# Side-chain swaps in an antibody Fv modelled against a Lactobacillales heme-binding protein

The surface covered by this antibody Fv comprised an N-terminal loop and its adjoining helix, a β-strand running into a short loop, and a C-terminal helix. It belonged to a heme-binding protein from Lactobacillales, possibly represented here by a single domain.

Target sequence: MAGRKESPWLERKERTVLESGHSSLYVYAQKDRDIQFAKWAQDEHYAVCGGGFPIIEDREVTGAICVSGLAHLEDHKVITEVLKQMI

Starting Fv: VH: EVQLVESGGGLVQPGRSLRLSCTASGFTSSDYFMSWVRQAPGKGLEWVAEIDNKLGNYHTEYAESVKGRFTISRDDSKSIVYLQMNSLRTEDTALYYCTRDIHISISFINLTLSFADVWGKGTTVTVSS VL: DIQMTQSPSSVSASVGDRVTITCRASQSISFAFNWYQQKPGKAPKLLIYAANILQSGVPSRFSGSGSGTDFTLTISSLQPEDFASYFCQQTYSYPLTFGGGTKVEME

The two are predicted to dock like this:
Amino acid sequence: MAGRKESPWLERKERTVLESGHSSLYVYAQKDRDIQFAKWAQDEHYAVCGGGFPIIEDREVTGAICVSGLAHLEDHKVITEVLKQMI
Amino acid sequence: EVQLVESGGGLVQPGRSLRLSCTASGFTSSDYFMSWVRQAPGKGLEWVAEIDNKLGNYHTEYAESVKGRFTISRDDSKSIVYLQMNSLRTEDTALYYCTRDIHISISFINLTLSFADVWGKGTTVTVSS
Amino acid sequence: DIQMTQSPSSVSASVGDRVTITCRASQSISFAFNWYQQKPGKAPKLLIYAANILQSGVPSRFSGSGSGTDFTLTISSLQPEDFASYFCQQTYSYPLTFGGGTKVEME
Repeated sequence: MAGRKESPWLERKERTVLESGHSSLYVYAQKDRDIQFAKWAQDEHYAVCGGGFPIIEDREVTGAICVSGLAHLEDHKVITEVLKQMI
Repeated sequence: EVQLVESGGGLVQPGRSLRLSCTASGFTSSDYFMSWVRQAPGKGLEWVAEIDNKLGNYHTEYAESVKGRFTISRDDSKSIVYLQMNSLRTEDTALYYCTRDIHISISFINLTLSFADVWGKGTTVTVSS
Repeated sequence: DIQMTQSPSSVSASVGDRVTITCRASQSISFAFNWYQQKPGKAPKLLIYAANILQSGVPSRFSGSGSGTDFTLTISSLQPEDFASYFCQQTYSYPLTFGGGTKVEME
């Protein structure tokens, strides 16, 4: 059976990261200065909040790592440790 | 600080209903997936149900053994997760834990994983005639 | 459903021993795999997630390894507080499933 691939929370965070080329927290921080990000903050297809991170290969965004919840400062550690699994 | 407290367990006859509550404190409940996991006396752990966070539109998943009989729900304004248990059977006898879950998704390998980083103390449900 | 076969069901050990517990998945689950510790009368506690990542506050004597179908929890030097039951869990697909548990008890 296929893994746990689709969820609205994931699709919204992934879309935010992939279409902006930035972390979803960056998008949140810049929403008052960018009309597109302000519109995304009101759009159910995006997640203008922390927990989404771009994966960059050869200067291009090739994917995202998304974490549910706005976990404590250890979100960065979780992301870096998961990335180590993939090497 | 971060705490989950279950309540509502008790002794009931087969065929009856119970509603469990899980009160969350110390974190913003709407940000997290939440689950129920049970443990029959002297036995291992069994995942029962999961409810998504607000971004996930509160989608639910159930173990086959409880599907159609149990309903997980939440009221984030009160920071409470519920488990409505109908048509109870003796095999539902267990200590029921509420959990806070973290989900991590990695898009380019199409992998989503999760783990329960906070557990409550549990509430006991005994179904006996 | 993905079955998690955990072994041994129990192990008797002394303080200072190296203890190894294994878990096998009935199909590949990549690294969507966790270890939990449960002391008598207490709720389970997360030890390791994503196969080998230690949860915050977990002592470094605990380590996890494996990917795919075969996974191992190692306690490098058993301490008195480590006498407990240990459960593996796969989170690759629904329903989420646990292994049957391993009781680590004093010899």

All structures were predicted, and every change in binding was computed from them rather than measured. Residues were numbered sequentially along each chain.

In the starting model, CDR-H3 made backbone hydrogen bonds along the target strand from A64 to S68. CDR-H2 lay against target W9, CDR-L2 met the C-terminal helix, and both chains surrounded target R4. Each mutant was compared with the parent, meaning the best design up to that point.

1. Heavy-chain H103T gave a poorer predicted binder and was dropped. In CDR-H3, threonine preserved the contacts with target W9 and S68 but lost histidine's hydrogen bond to R4, probably because it was too short to reach.

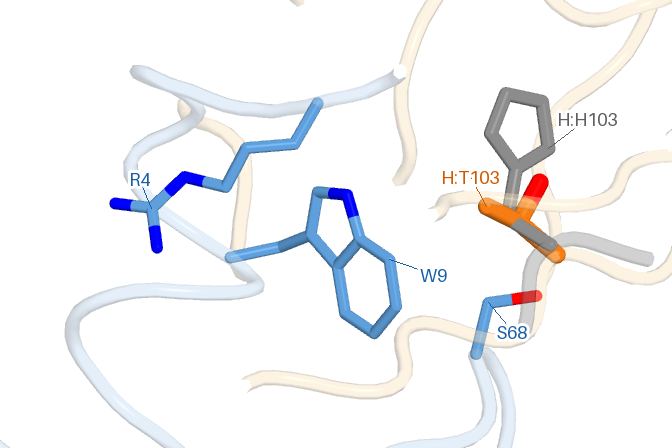
Heavy-chain H103T, with the old side chain gray, the new one orange, and target R4, W9 and S68 blue. In every panel, a dashed line is a polar contact in that particular model; the text follows the consensus of the predictions, so the two can differ.

2. With heavy-chain I104F + light-chain S56N, predicted affinity decreased, and the parent stood. Phenylalanine kept isoleucine's contacts with target V67, V78 and V82 and added I65 and I79, while the asparagine only grazed K77. The ring may have crowded this hydrophobic patch, although neither swap was tested alone.

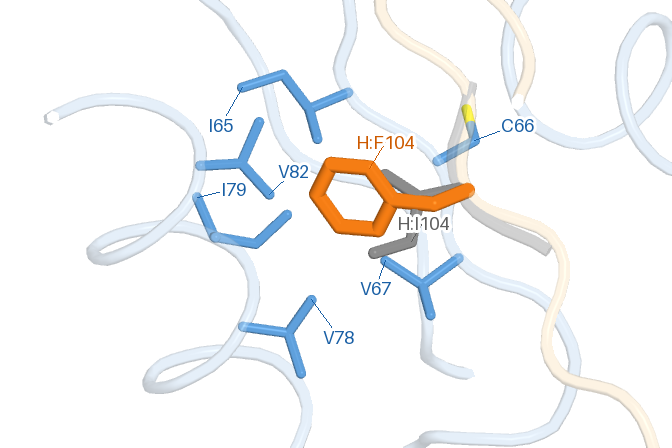
Heavy-chain I104F among target I65, V67, V78, I79 and V82.

3. Heavy-chain Y32T was expected to be a stronger binder and became the parent. The CDR-H1 tyrosine had rested on target G69, whereas threonine made no lasting contact. Heavy-chain I102 now met G69, and heavy-chain S105 gained a hydrogen bond to target E6, suggesting that the smaller residue let CDR-H3 settle differently.

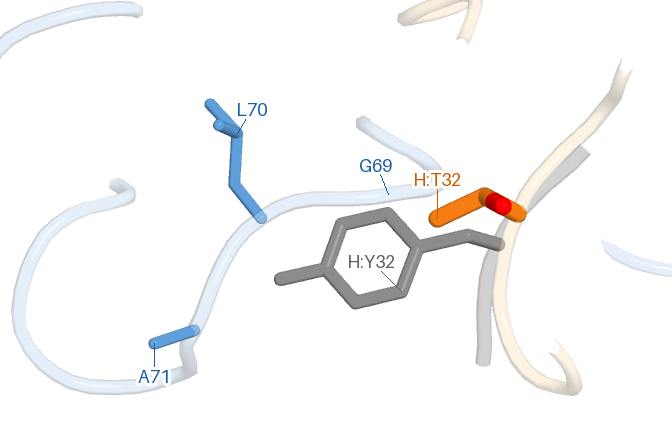
Heavy-chain Y32T beside target G69, L70 and A71.

4. Light-chain I53K decreased predicted affinity and was discarded. The CDR-L2 lysine retained isoleucine's contact with target E81, hydrogen-bonded to its backbone and reached Q85, but formed no salt bridge. The cost of partly burying a charge, or the lost bond between heavy-chain S105 and target E6, may have outweighed these gains.

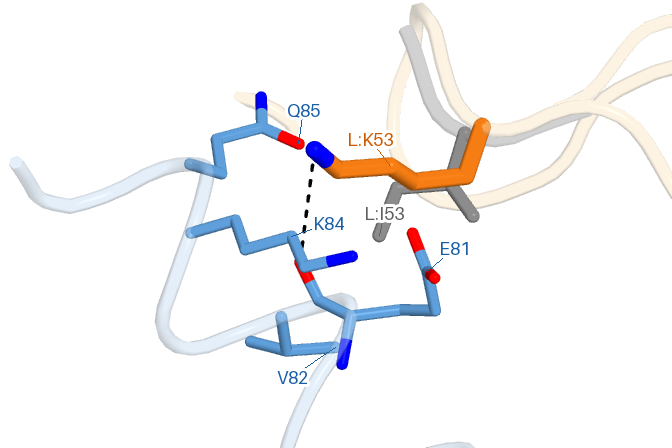
Light-chain I53K near target E81, V82 and Q85.

5. Heavy-chain N57F + I102Q produced a far poorer predicted binder, leaving the parent unchanged. Asparagine had only brushed target P8, whereas phenylalanine lay against P8, R12 and E44. The swap at 102 shifted contact from target G69 to L70. A nonpolar ring among charges and a polar amide against leucine were both plausible mismatches.

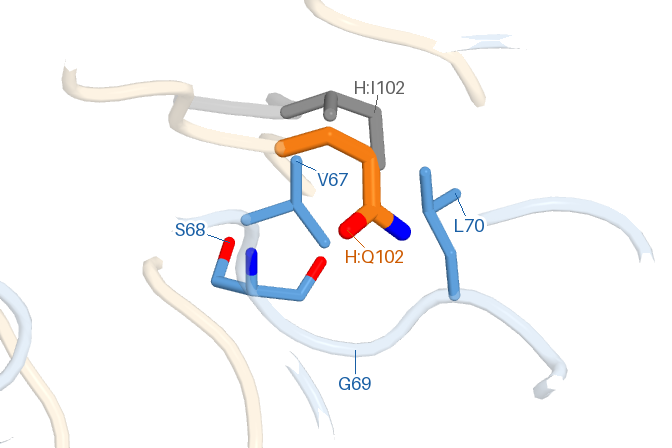
Heavy-chain I102Q beside target G69 and L70.

6. Predicted affinity decreased sharply with heavy-chain D52S + light-chain A51L, and neither swap was kept. Serine lost the CDR-H2 aspartate's hydrogen bond to target S7, and heavy-chain S105 parted from target E6. Leucine, like alanine, scarcely reached target Q85. The contacts pointed toward the heavy-chain swap without isolating it.

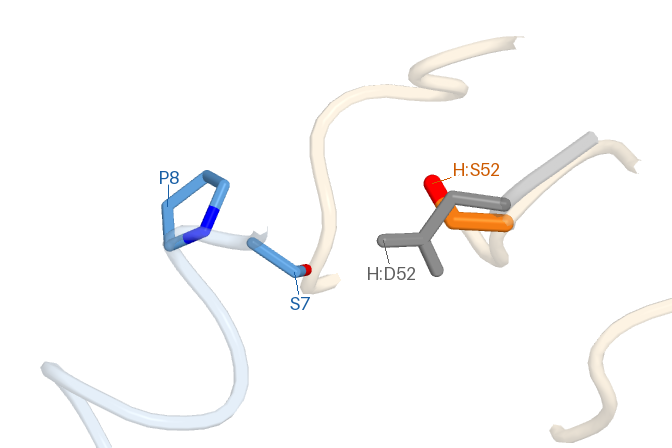
Heavy-chain D52S near target S7 and P8.

7. Heavy-chain L55F + F108L yielded a better predicted binder, and both swaps were carried forward. Phenylalanine replaced leucine against target W9, offering an aromatic partner to the indole. At 108, leucine kept the contacts with target T62 and M86 and added I55, perhaps fitting more closely than the rigid ring. Either swap could have supplied the gain.

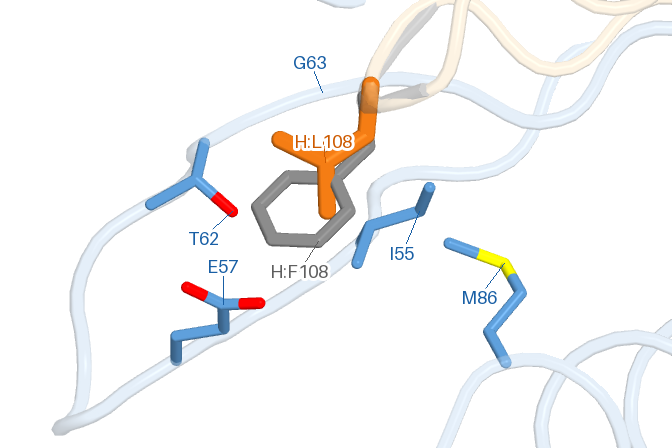
Heavy-chain F108L among target I55, T62 and M86.

8. Heavy-chain R100N + T112D was expected to be a weaker binder and was set aside. Asparagine gave up arginine's packing against target L70. Aspartate still touched target R4 and E6, as threonine had, but placed a negative charge near E6. Both lost packing and repulsion may have contributed.

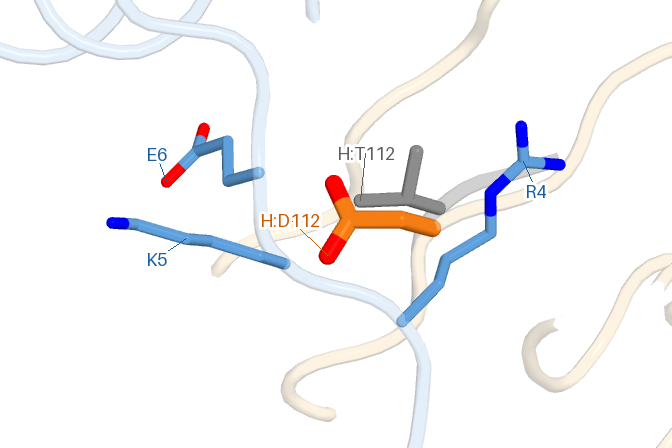
Heavy-chain T112D beside target R4, K5 and E6.

9. For heavy-chain T112P + light-chain Y92F, predicted affinity decreased, so the parent remained. Proline lost contact with target E6, as did the hydrogen bond from heavy-chain S105. Phenylalanine still lay on target A2 and G3 but, lacking tyrosine's hydroxyl, no longer bonded to the M1 and G3 backbone. Either swap might have loosened the hold on this loop.

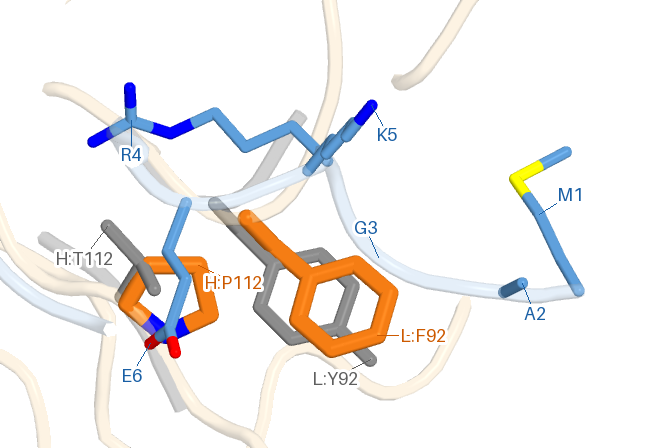
Light-chain Y92F and heavy-chain T112P along target M1 to E6.

10. Heavy-chain G56D made a poorer predicted binder and was not retained. Where glycine had hardly engaged the target, aspartate contacted P8 and W9 and hydrogen-bonded to S7 and the W9 backbone. Heavy-chain D52 lost its own bond to S7, so the new carboxylate may partly have displaced an existing interaction.

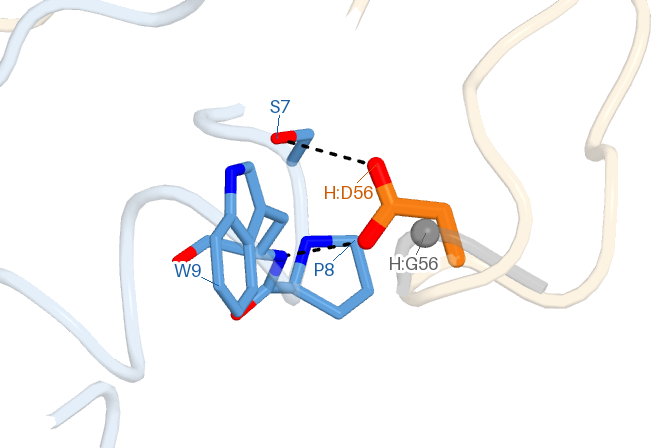
Heavy-chain G56D beside target S7, P8 and W9.

11. Light-chain A50L left predicted affinity about the same and was not adopted. Alanine's backbone hydrogen bond to target Q85 disappeared, and leucine only skimmed V82 and Q85. The extra bulk was apparently tolerated but little used.

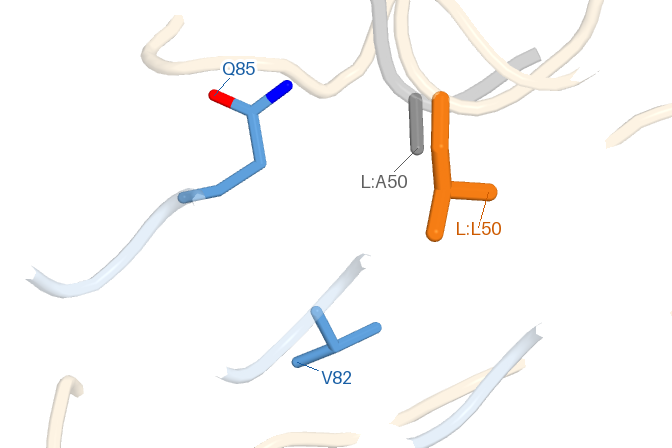
Light-chain A50L near target V82 and Q85.

12. Heavy-chain D52R + N57L was expected to be a much weaker binder and was rejected. The parent's aspartate had bonded to target S7, with the asparagine at the edge of P8. The mutant could not be placed reliably, so its contacts offered no explanation, though a bulky charge reversal at 52 was a plausible cause.

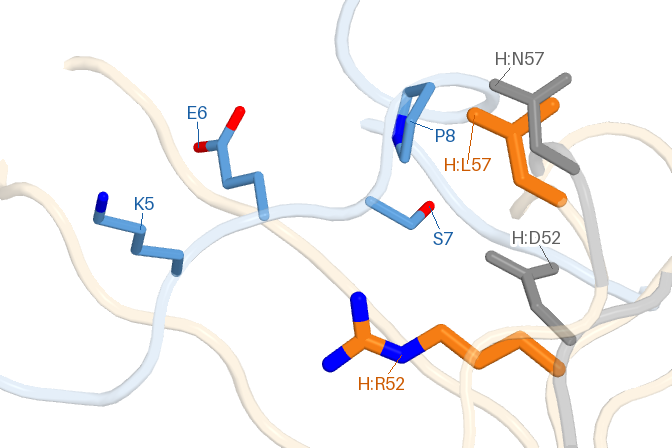
Heavy-chain D52R + N57L with target K5 to P8.

13. Predicted affinity was essentially unchanged by heavy-chain S107N + light-chain N52T, and the parent was kept. Asparagine preserved serine's bonding to the target A64 backbone and added a hydrogen bond to E14, while threonine maintained the bond to target Q85. Both sites seemed to accept another small polar residue.

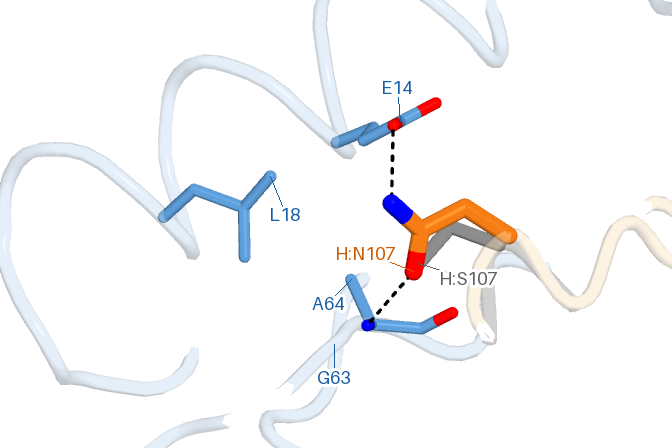
Heavy-chain S107N among target E14, G63 and A64.

14. Heavy-chain N53R greatly decreased predicted affinity and was dropped. The CDR-H2 asparagine had lightly touched target W9 and S68. Arginine lay against W9 but approached target K13, suggesting repulsion between positive charges, and heavy-chain S105 lost its hold on target E6.

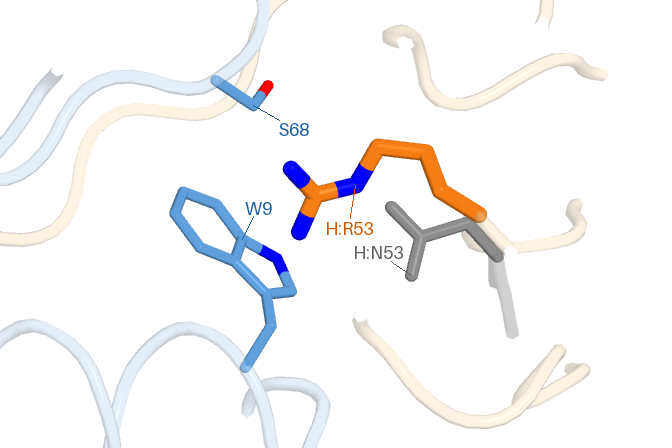
Heavy-chain N53R beside target W9 and S68.

15. Heavy-chain F55Y + light-chain S28R was a comparable predicted binder and did not replace the parent. Tyrosine met target W9 as phenylalanine had, with no evident benefit from its hydroxyl. Neither residue at light-chain 28 made sustained contact with the target.

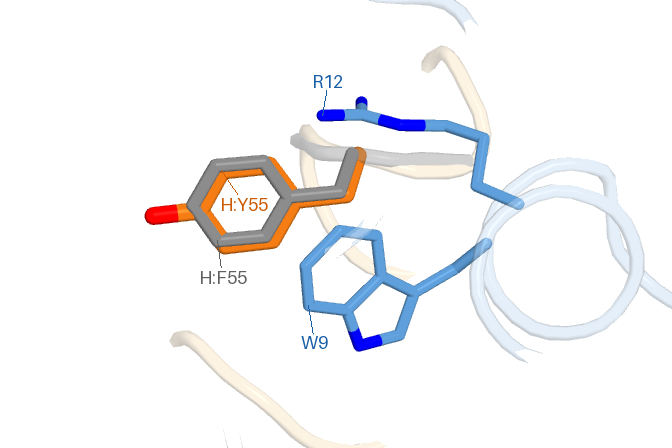
Heavy-chain F55Y near target W9 and R12.

16. Heavy-chain H103W + light-chain Y92H gave a poorer predicted binder and was discarded. Tryptophan contacted target R4, S7 and L10 but lost the hydrogen bond to R4. The light-chain histidine kept only glancing contact with target G3 and R4, forfeiting tyrosine's packing and hydrogen bonds. Added bulk apparently could not replace these polar interactions.

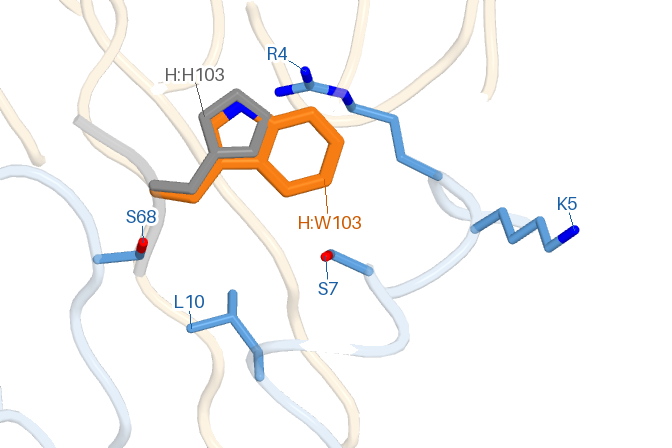
Heavy-chain H103W among target R4, S7, L10 and S68.

17. Heavy-chain G56D + light-chain A50L was expected to be a much stronger binder and became the parent. Aspartate again bonded to target S7 and the W9 backbone as heavy-chain D52 released S7. Leucine gave up the backbone bond to target Q85 but now packed against V82. On the same parent, these swaps had separately been unfavorable and neutral, so the gain depended on their combination. Together they may have reseated the Fv, as new contacts from heavy-chain D31 and F33 to target S68–L70 suggested, although the contacts did not fully explain so large a change.

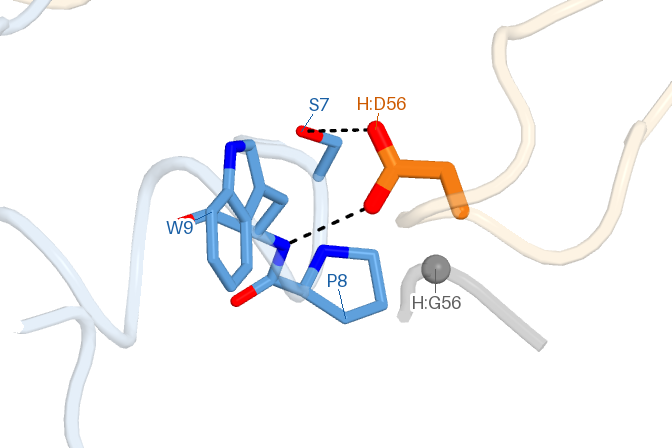
Heavy-chain G56D with target S7, P8 and W9.

The best design overall carried heavy-chain Y32T + L55F + G56D + F108L and light-chain A50L. It was a far better predicted binder than the starting Fv, with a confidently modelled interface.

Final Fv: VH: EVQLVESGGGLVQPGRSLRLSCTASGFTSSDTFMSWVRQAPGKGLEWVAEIDNKFDNYHTEYAESVKGRFTISRDDSKSIVYLQMNSLRTEDTALYYCTRDIHISISLINLTLSFADVWGKGTTVTVSS VL: DIQMTQSPSSVSASVGDRVTITCRASQSISFAFNWYQQKPGKAPKLLIYLANILQSGVPSRFSGSGSGTDFTLTISSLQPEDFASYFCQQTYSYPLTFGGGTKVEME

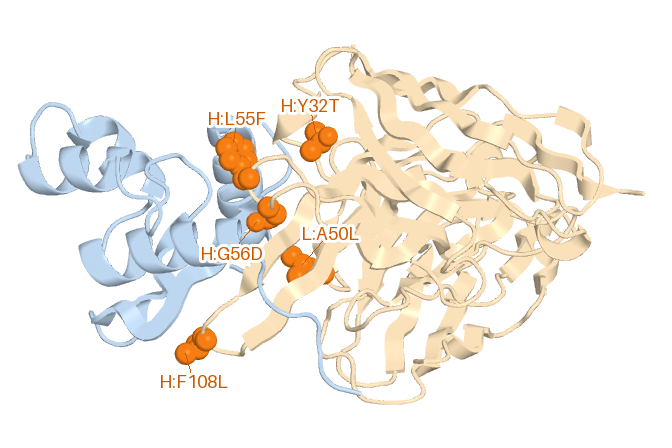
The final complex, with the target pale blue, the binder pale orange, and side chains that differ from the start as orange spheres.

The predictions favored a binder that paired CDR-H3 with the target strand and enclosed target R4 with polar partners. These included an acid at heavy-chain 50, histidine at heavy-chain 103 and tyrosines at light-chain 92 and 94. The hydrogen bond from heavy-chain S105 to target E6 appeared with threonine at heavy-chain 32, and its loss repeatedly accompanied lower predicted affinity.

Around this core, the favored designs had aliphatic residues at heavy-chain 102, 104 and 108, a small polar residue at heavy-chain 107, and an aromatic ring at heavy-chain 55 against target W9, although these preferences came from paired swaps. Aspartate at heavy-chain 56 and leucine at light-chain 50 were favored only together. The predictions disfavored mutants that replaced heavy-chain D52, brought like charges near target E6 or K13, or traded hydrogen bonds at target R4 for bulk.